Interviewer: The target is a HIT domain-containing protein from an unclassified Aureimonas. Where does the nanobody sit?

Designer: On a mostly helical site, where charged side chains flank nonpolar ones. All structures and binding effects here are computed predictions rather than laboratory measurements.

Interviewer: The target sequence is: MQAASDHELDARLRADTFPVLDLPLSQLLLMNDRRWPWAILVPRRPGITELFDLDEADRHQLDAEACRVAQALKTLAGAEKMNIATLGNVVRQFHLHVVARSSGDANWPAPVWGFGSRQAYSPFEAEATVARLQESLS

The starting nanobody is: EVQLQASGGGLVQAGGSLRLSCAASRSIDIDYAMGWYRQAPGKQRELVASILGSGKKTYPDSVKGRFAISRDNAENTVYLQMNSLKPEDTAVYYCNTFEVFKGNFWGQGTQVTVSS

Co-folded model of the target and the binder:
């Protein structure tokens, strides 16, 4: 019969993000740091820690989802560039970062990782941002 | 950038009603979320009504059922209808717009005073 989901979001990712929506493969998250327009894709597959742990069909699907999210984020933010990357040194669960970047944003032109202190969204800002992303991707 | 003009504050008796208006300098659409906040002396500013670009409305329990936010897209205006007013609703009321990934914009406050 229908089994309980064995995909579970890492506790740090859950604590540091807001859920946005589920794409066909990935759970889409908004990073709780309003300094940058910053989304995260987490494939809903148990035990995935590296990109190569996904099979070929899932990797193609992830690529399509990443492009779709990146285009939406670039348009919403009016951004100059998109940064797409995976690290995983602290959170071992595989997750793909999709970050909109523009000249003069925080830490430009360096990557966002480890820079300064997080500036959290207010509850209203988070709700509005999540809703707008949902609309853009529906 | 959006400029906001708030109006409609004043003195009102307890149990009465008041309608605040917040006119935006340009079109308000799905990219904009609008909110009404209030701040009483010695208290922190609090959100009392919000409306998202989608039209979804949210109210804290303290005003739910008494306050209603609405938007008139043709006039680029957001309203706050305040009914069954109580002395504890006395505050300076501010309208705000939040443009996703762009920032917050605030109107000037308007005083609402509810006498017993």
């Amino acid at each position: 019969m229908q089994a309980a989901s064995d995909h579970e979001l890492d506790a740090r990712l859950r604590a540091d993000t807001f859920p946005v929506l589920d794409l066909p493969l990935s759970q889409l998250l908004l990073m709780n740091d309003r300094r940058w327009p910053w989304a995260i894709l987490v494939p809903r597959r148990p035990g995935i820690t590296e990109l190569f742990d996904l099979d070929e069909a899932d990797r193609h699907q992830l690529d399509a989802e990443a492009c779709r999210v990146a285009q939406a984020l670039k348009t919403l933010a009016g951004a100059e560039k998109m940064n797409i990357a995976t690290l995983g040194n602290v959170v071992r669960q595989f997750h793909l970062h999709v970050v909109a970047r523009s000249s003069g944003d925080a830490n430009w032109p360096a990557p966002v990782w480890g820079f300064g202190s997080r500036q959290a969204y207010s509850p209203f800002e988070a709700e509005a941002t999540v809703a707008r992303l949902q609309e853009s991707l529906s | 950038e959006v400029q906001l003009q708030a109006s409609g504050g004043g003195l009102v008796q307890a149990g009465g009603s008041l309608r605040l208006s917040c006119a935006a300098s340009r079109s308000i659409d799905i990219d904009y979320a609008m909110g009404w906040y209030r701040q009483a002396p010695g208290k922190q500013r609090e959100l009392v009504a919000s409306i998202l670009g989608s039209g979804k409305k949210t109210y804290p329990d303290s005003v739910k059922g008494r306050f209603a936010i609405s938007r008139d897209n043709a006039e680029n205006t957001v309203y706050l209808q305040m009914n069954s007013l109580k002395p504890e609703d006395t505050a300076v009321y501010y309208c705000n717009t939040f443009e996703v990934f762009k920032g917050n914009f605030w109107g000037q406050g308007t005083q609402v005073t509810v006498s017993s």

Numbering is sequential along each chain, not an antibody scheme. Substituted residues are the binder's, and their contacts are the target's. What does F98Y do in CDR3, where phenylalanine rests against E125 and A128?

Designer: Predicted affinity rises, and this becomes the parent sequence. Tyrosine keeps both contacts and adds a hydrogen bond to T129, so its hydroxyl probably explains the gain.

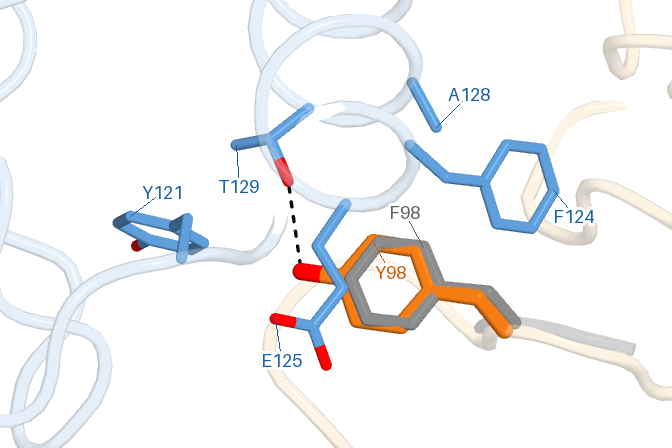
F98Y near target E125, A128 and T129, with the old side chain gray, the new orange and target residues blue. Throughout, dashed lines are the polar contacts of just the one model drawn; the text goes by what most predictions agree on, which may be fewer bonds.

Interviewer: Next come M34I, L52W and N104S. M34 grazes F124, L52 in CDR2 lies against E127 and A128, and N104 hydrogen-bonds to E125.

Designer: The design ranks far lower. Isoleucine and serine preserve their contacts, while tryptophan also reaches F124 and A131. Its bulk may fit poorly, but the contacts don't explain the loss.

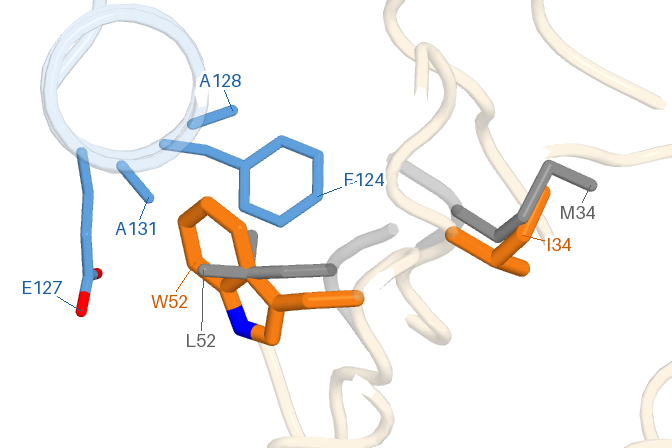
L52W and M34I near target F124, E127, A128 and A131.

Interviewer: What about I30P, L52F, T58S and Y98R? I30 in CDR1 touches R132 and E135, L52 meets E127 and A128, T58 brushes E127, and Y98 bonds to T129.

Designer: Predicted affinity falls sharply, and the nanobody cannot be placed reliably. Trading an aromatic ring for flexible, charged arginine is one possible cause.

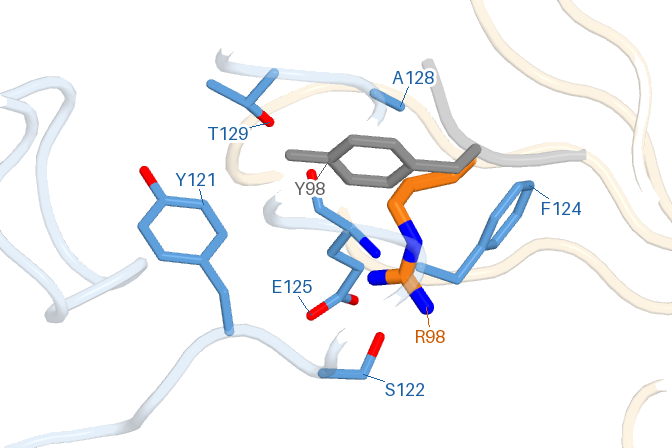
Y98R laid onto the parent's pose, near target E125, A128 and T129.

Interviewer: Take I30L, S50I, L52Y and K56R. I30 contacts R132 and E135; in CDR2, S50 meets F124, L52 touches E127 and A128, and K56 salt-bridges E127.

Designer: This ranks far lower. Arginine keeps the bridge and tyrosine adds a hydrogen bond to E127, while position 30 loses contact. Three larger side chains may crowd CDR2.

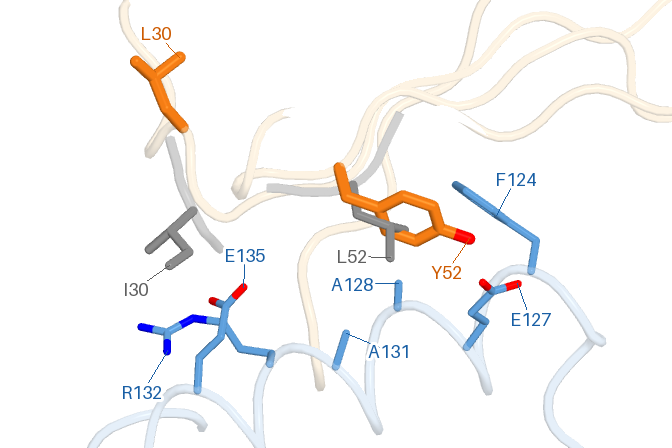
L52Y and I30L near target E127, A128, R132 and E135.

Interviewer: And D31G, L52V, T58D and Y98Q? D31 forms a salt bridge with R132, L52 and T58 border E127, and Y98 bonds to T129.

Designer: Predicted affinity decreases greatly, with no dependable pose. Glycine cannot pair with R132 and glutamine lacks a ring, so several supports may disappear together.

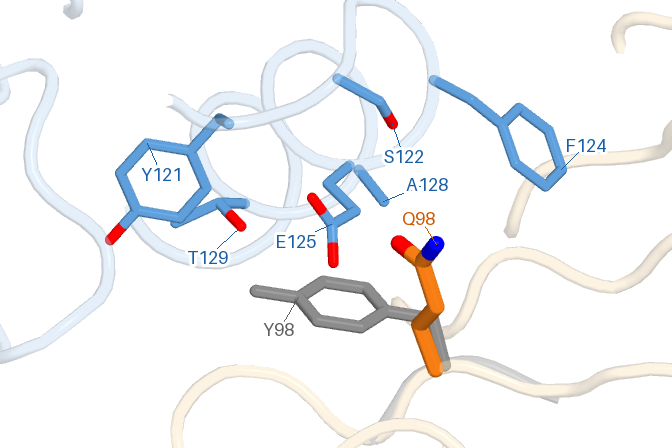
Y98Q near target E125, A128 and T129.

Interviewer: Consider S50L, Y98H and F101I. S50 touches F124, Y98 bonds to T129, and F101 nestles among target L30, P37, L73, L76, A77, T129 and L133.

Designer: It ranks far lower, and its placement is uncertain. Isoleucine may underfill that largely hydrophobic pocket, though the other substitutions could contribute.

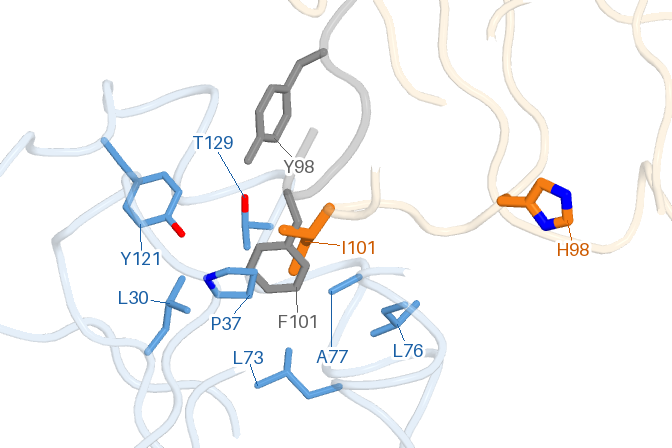
F101I and Y98H near target P37, L73, L76 and T129.

Interviewer: How about T58Y, Y98F and N104E? T58 skims E127, while Y98 and N104 hydrogen-bond to T129 and E125 respectively.

Designer: Predicted affinity falls steeply. Position 58 loses contact, the T129 bond disappears, and the new glutamate sits near E125, where like charges probably repel.

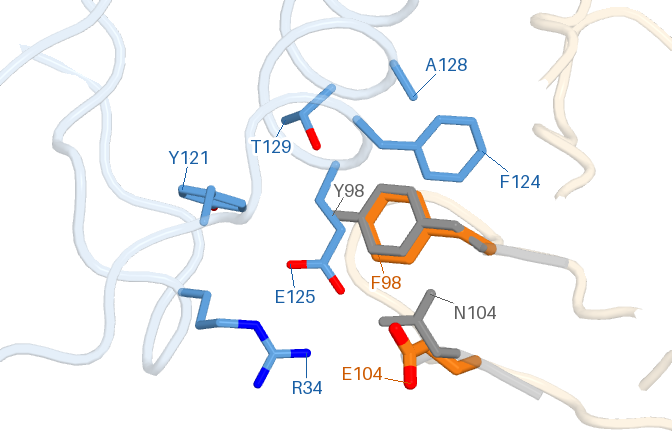
Y98F and N104E near target E125, A128 and T129.

Interviewer: Then I30N, L52F, V100T and N104R. I30 touches R132 and E135, L52 meets E127 and A128, V100 rests on T129 and R132, and N104 bonds to E125.

Designer: The design ranks lower. Arginine gains a salt bridge with E125, but position 30 only grazes R132, and binder F101 loses target L73. Poorer packing may outweigh the charge pair.

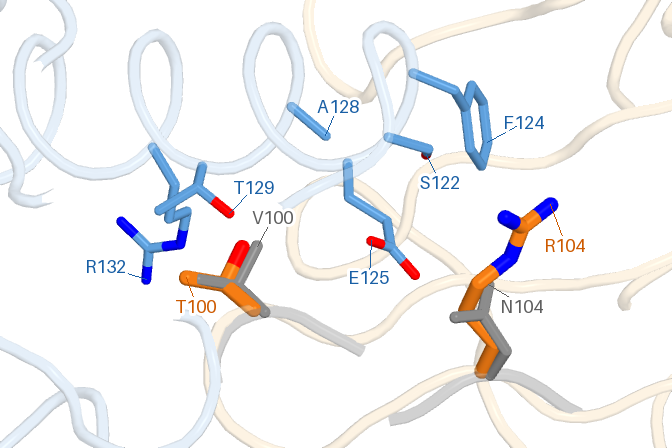
V100T and N104R near target E125, T129 and R132.

Interviewer: What of I30L, D31N, Y98F and N104L? I30 and D31 engage R132, Y98 bonds to T129, and N104 to E125.

Designer: Predicted affinity decreases. Both CDR1 positions lose steady contact, and neither phenylalanine nor leucine can supply the CDR3 hydrogen bonds. These losses probably add up.

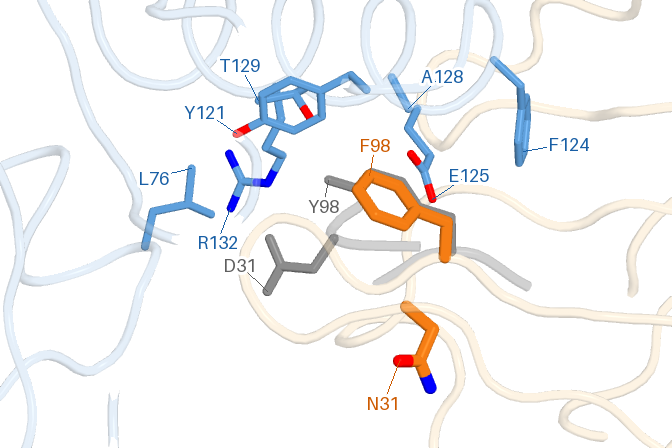
Y98F and D31N near target E125, T129 and R132.

Interviewer: I30Q, D31Y and G35F all lie in CDR1. I30 meets R132 and E135, D31 pairs with R132, and G35 just reaches F124.

Designer: That ranks far lower. Tyrosine lies against R132 without a salt bridge, and phenylalanine presses on F124. Binder A33 loses F124 and binder L52 loses A128, suggesting that the added bulk displaces its neighbours.

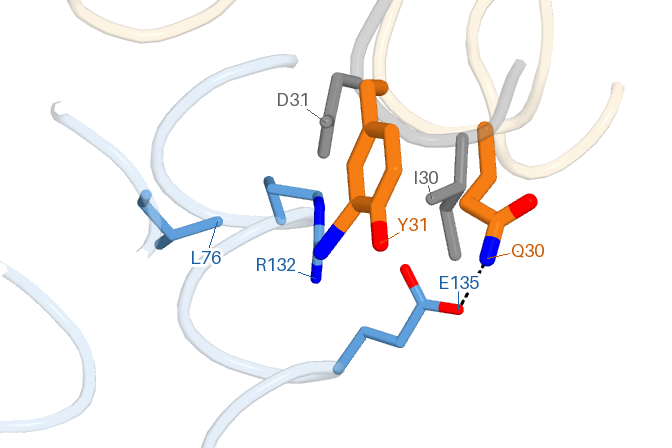
D31Y and I30Q near target L76, R132 and E135.

Interviewer: And D31N, L52F, N96D and K102I? D31 pairs with R132, L52 touches E127 and A128, N96 brushes F124, and K102 leans on A77.

Designer: Predicted affinity falls. Asparagine hydrogen-bonds to R132 and phenylalanine adds F124, but isoleucine scarcely reaches A77, and binder I30 loses E135. Looser packing may matter, though no single cause is isolated.

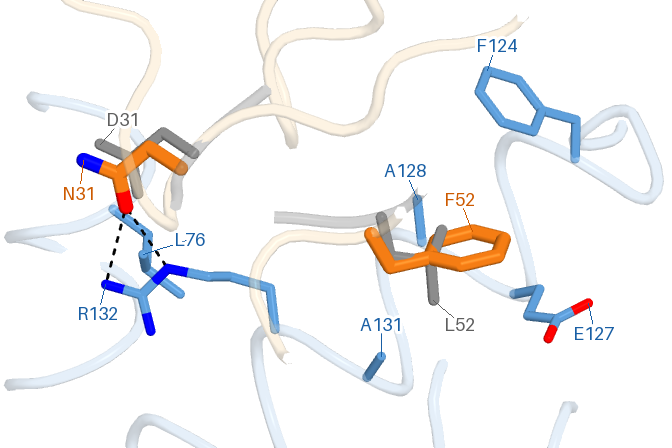
L52F and D31N near target F124, E127, A128 and R132.

Interviewer: What does I30W do alone, replacing the isoleucine against R132 and E135?

Designer: Predicted affinity is about unchanged, so the parent sequence still carries only F98Y. Tryptophan touches just E135, suggesting that contact with R132 from here is dispensable.

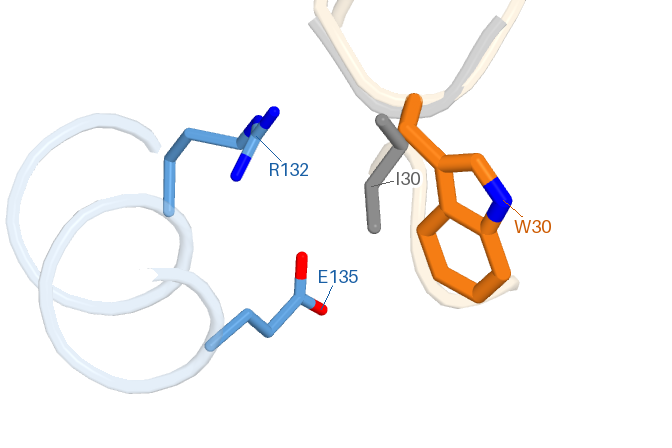
I30W near target R132 and E135.

Interviewer: Now Y98V, V100L and F101Y. All three original CDR3 residues contact T129, and F101 occupies the pocket.

Designer: The design ranks far lower, with no trustworthy pose. Valine removes the ring and hydroxyl at 98, while tyrosine could force a polar group into nonpolar surroundings.

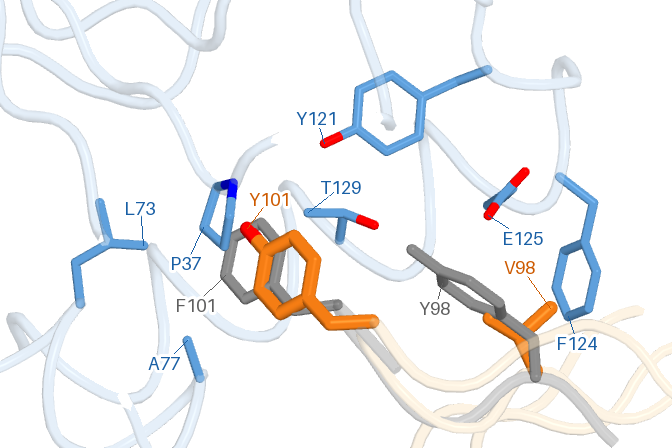
F101Y and Y98V near target P37, L73, A77 and T129.

Interviewer: What happens with A33W, S50A, F101K and N104P? A33 and S50 touch F124, F101 fills the pocket, and N104 bonds to E125.

Designer: Predicted affinity decreases sharply, and the pose is unresolved. Burying lysine's charge would probably be costly, and tryptophan or proline might also distort the fit.

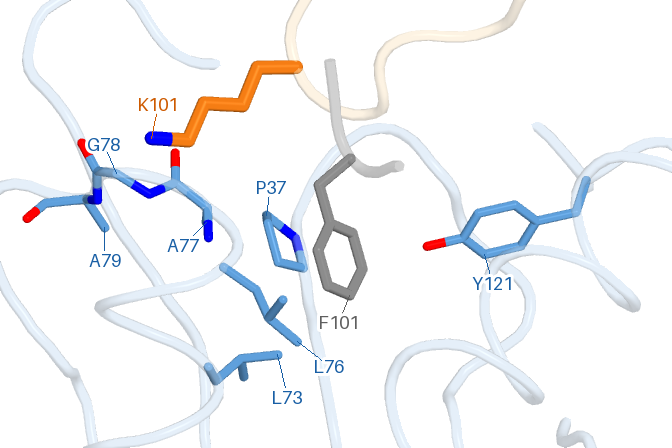
F101K laid onto the parent's pose, near target P37, L73, L76 and A77.

Interviewer: Take D31N, S54N and V100I. D31 salt-bridges R132, S54 in CDR2 has no stable partner, and V100 meets T129 and R132.

Designer: This ranks higher and becomes the parent sequence. N31 hydrogen-bonds to R132, N54 brushes A131 and E135, and I100 adds A128, although binder F101 loses target L30. Wider contact along the helix may help, but the credit cannot be divided.

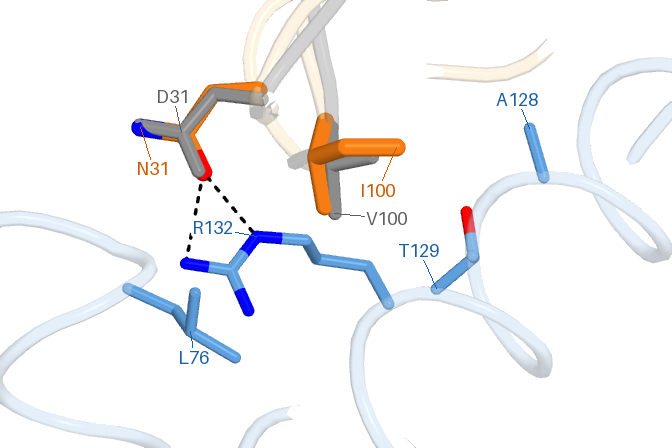
V100I and D31N near target A128, T129 and R132.

Interviewer: How about I28F, M34N, I100V and N104S? I28 has no lasting contact, M34 grazes F124, I100 touches A128, T129 and R132, and N104 bonds to E125.

Designer: Predicted affinity increases, and all four enter the parent sequence. Serine keeps the E125 bond, valine gives up A128, and positions 28 and 34 gain no contacts. Elsewhere, binder N54 hydrogen-bonds to E135 and F101 regains target L30, so the loops may settle more favorably.

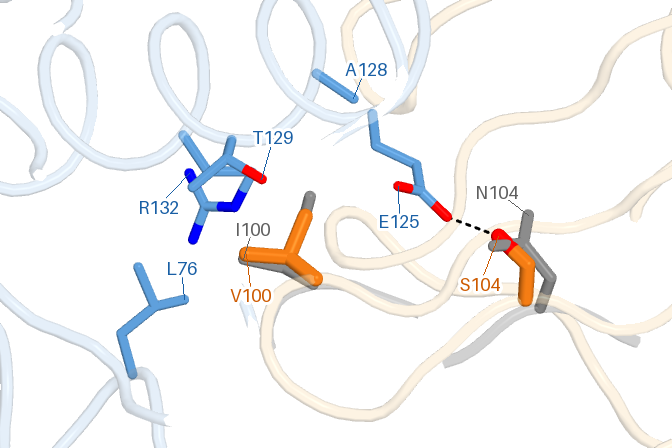
I100V and N104S near target E125, A128, T129 and R132.

Interviewer: And D29N, I30P and T58S? D29 lacks a steady partner, I30 rests on R132, and T58 skims E127.

Designer: The design ranks about level and is not kept. Contacts are unchanged, suggesting tolerant positions. That also points toward L52F or Y98R in the earlier design containing I30P and T58S.

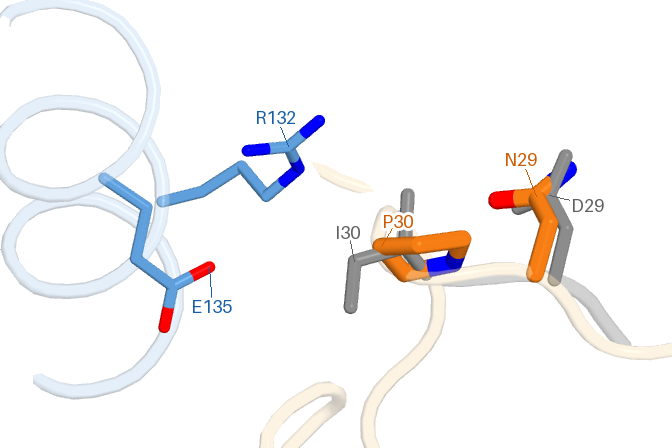
I30P and D29N near target R132 and E135.

Interviewer: What about E99L, at a CDR3 position with no regular target contact?

Designer: Predicted affinity holds roughly steady, and the parent sequence stays. Leucine finds no partner either, which probably explains the indifference, although binder K102 gains a hydrogen bond to the backbone of A77.

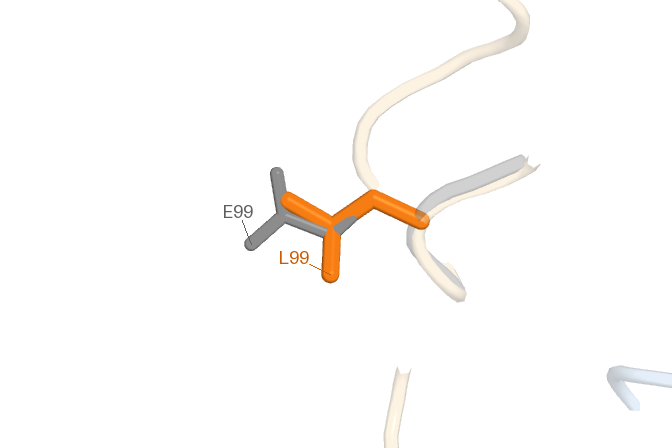
E99L, with no target residue close enough to draw.

Interviewer: Which design is best overall?

Designer: The one carrying I28F, D31N, M34N, S54N, F98Y and N104S. It ranks far higher than the start, with a confidently predicted interface. Its sequence is: EVQLQASGGGLVQAGGSLRLSCAASRSFDINYANGWYRQAPGKQRELVASILGNGKKTYPDSVKGRFAISRDNAENTVYLQMNSLKPEDTAVYYCNTYEVFKGSFWGQGTQVTVSS

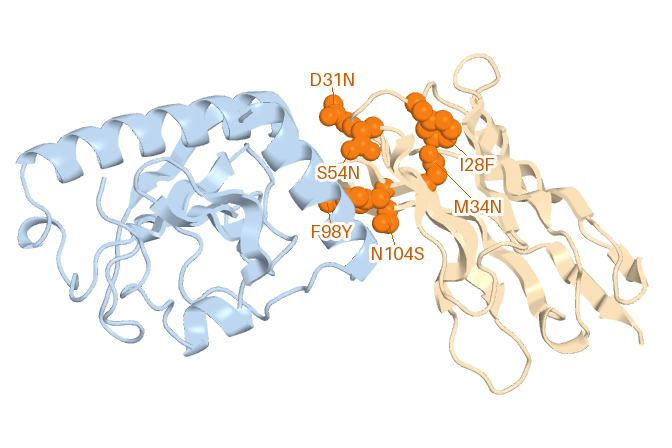
The final complex, with the target pale blue, the binder pale orange and changed side chains as orange spheres.

Interviewer: So what does this target want from a binder?

Designer: The predictions favor a CDR3 with phenylalanine at 101 in the hydrophobic pocket, a compact nonpolar residue at 100, and tyrosine at 98 bonding to target T129, the only gain traced to a single substitution. Around these, they favor neutral hydrogen-bonding side chains at binder positions 31, 54 and 104, facing target R132, E135 and E125 respectively. The best design also retains small A33 and S50 against target F124, L52 and K56 beside target E127, and K102 against target A77.

Binder positions 30 and 99 appear tolerant. The predictions argue against replacing Y98 or F101, adding bulk around target F124 or at binder position 52, and placing negative charge beside target E125, though these warnings rest mostly on substitutions made in combination.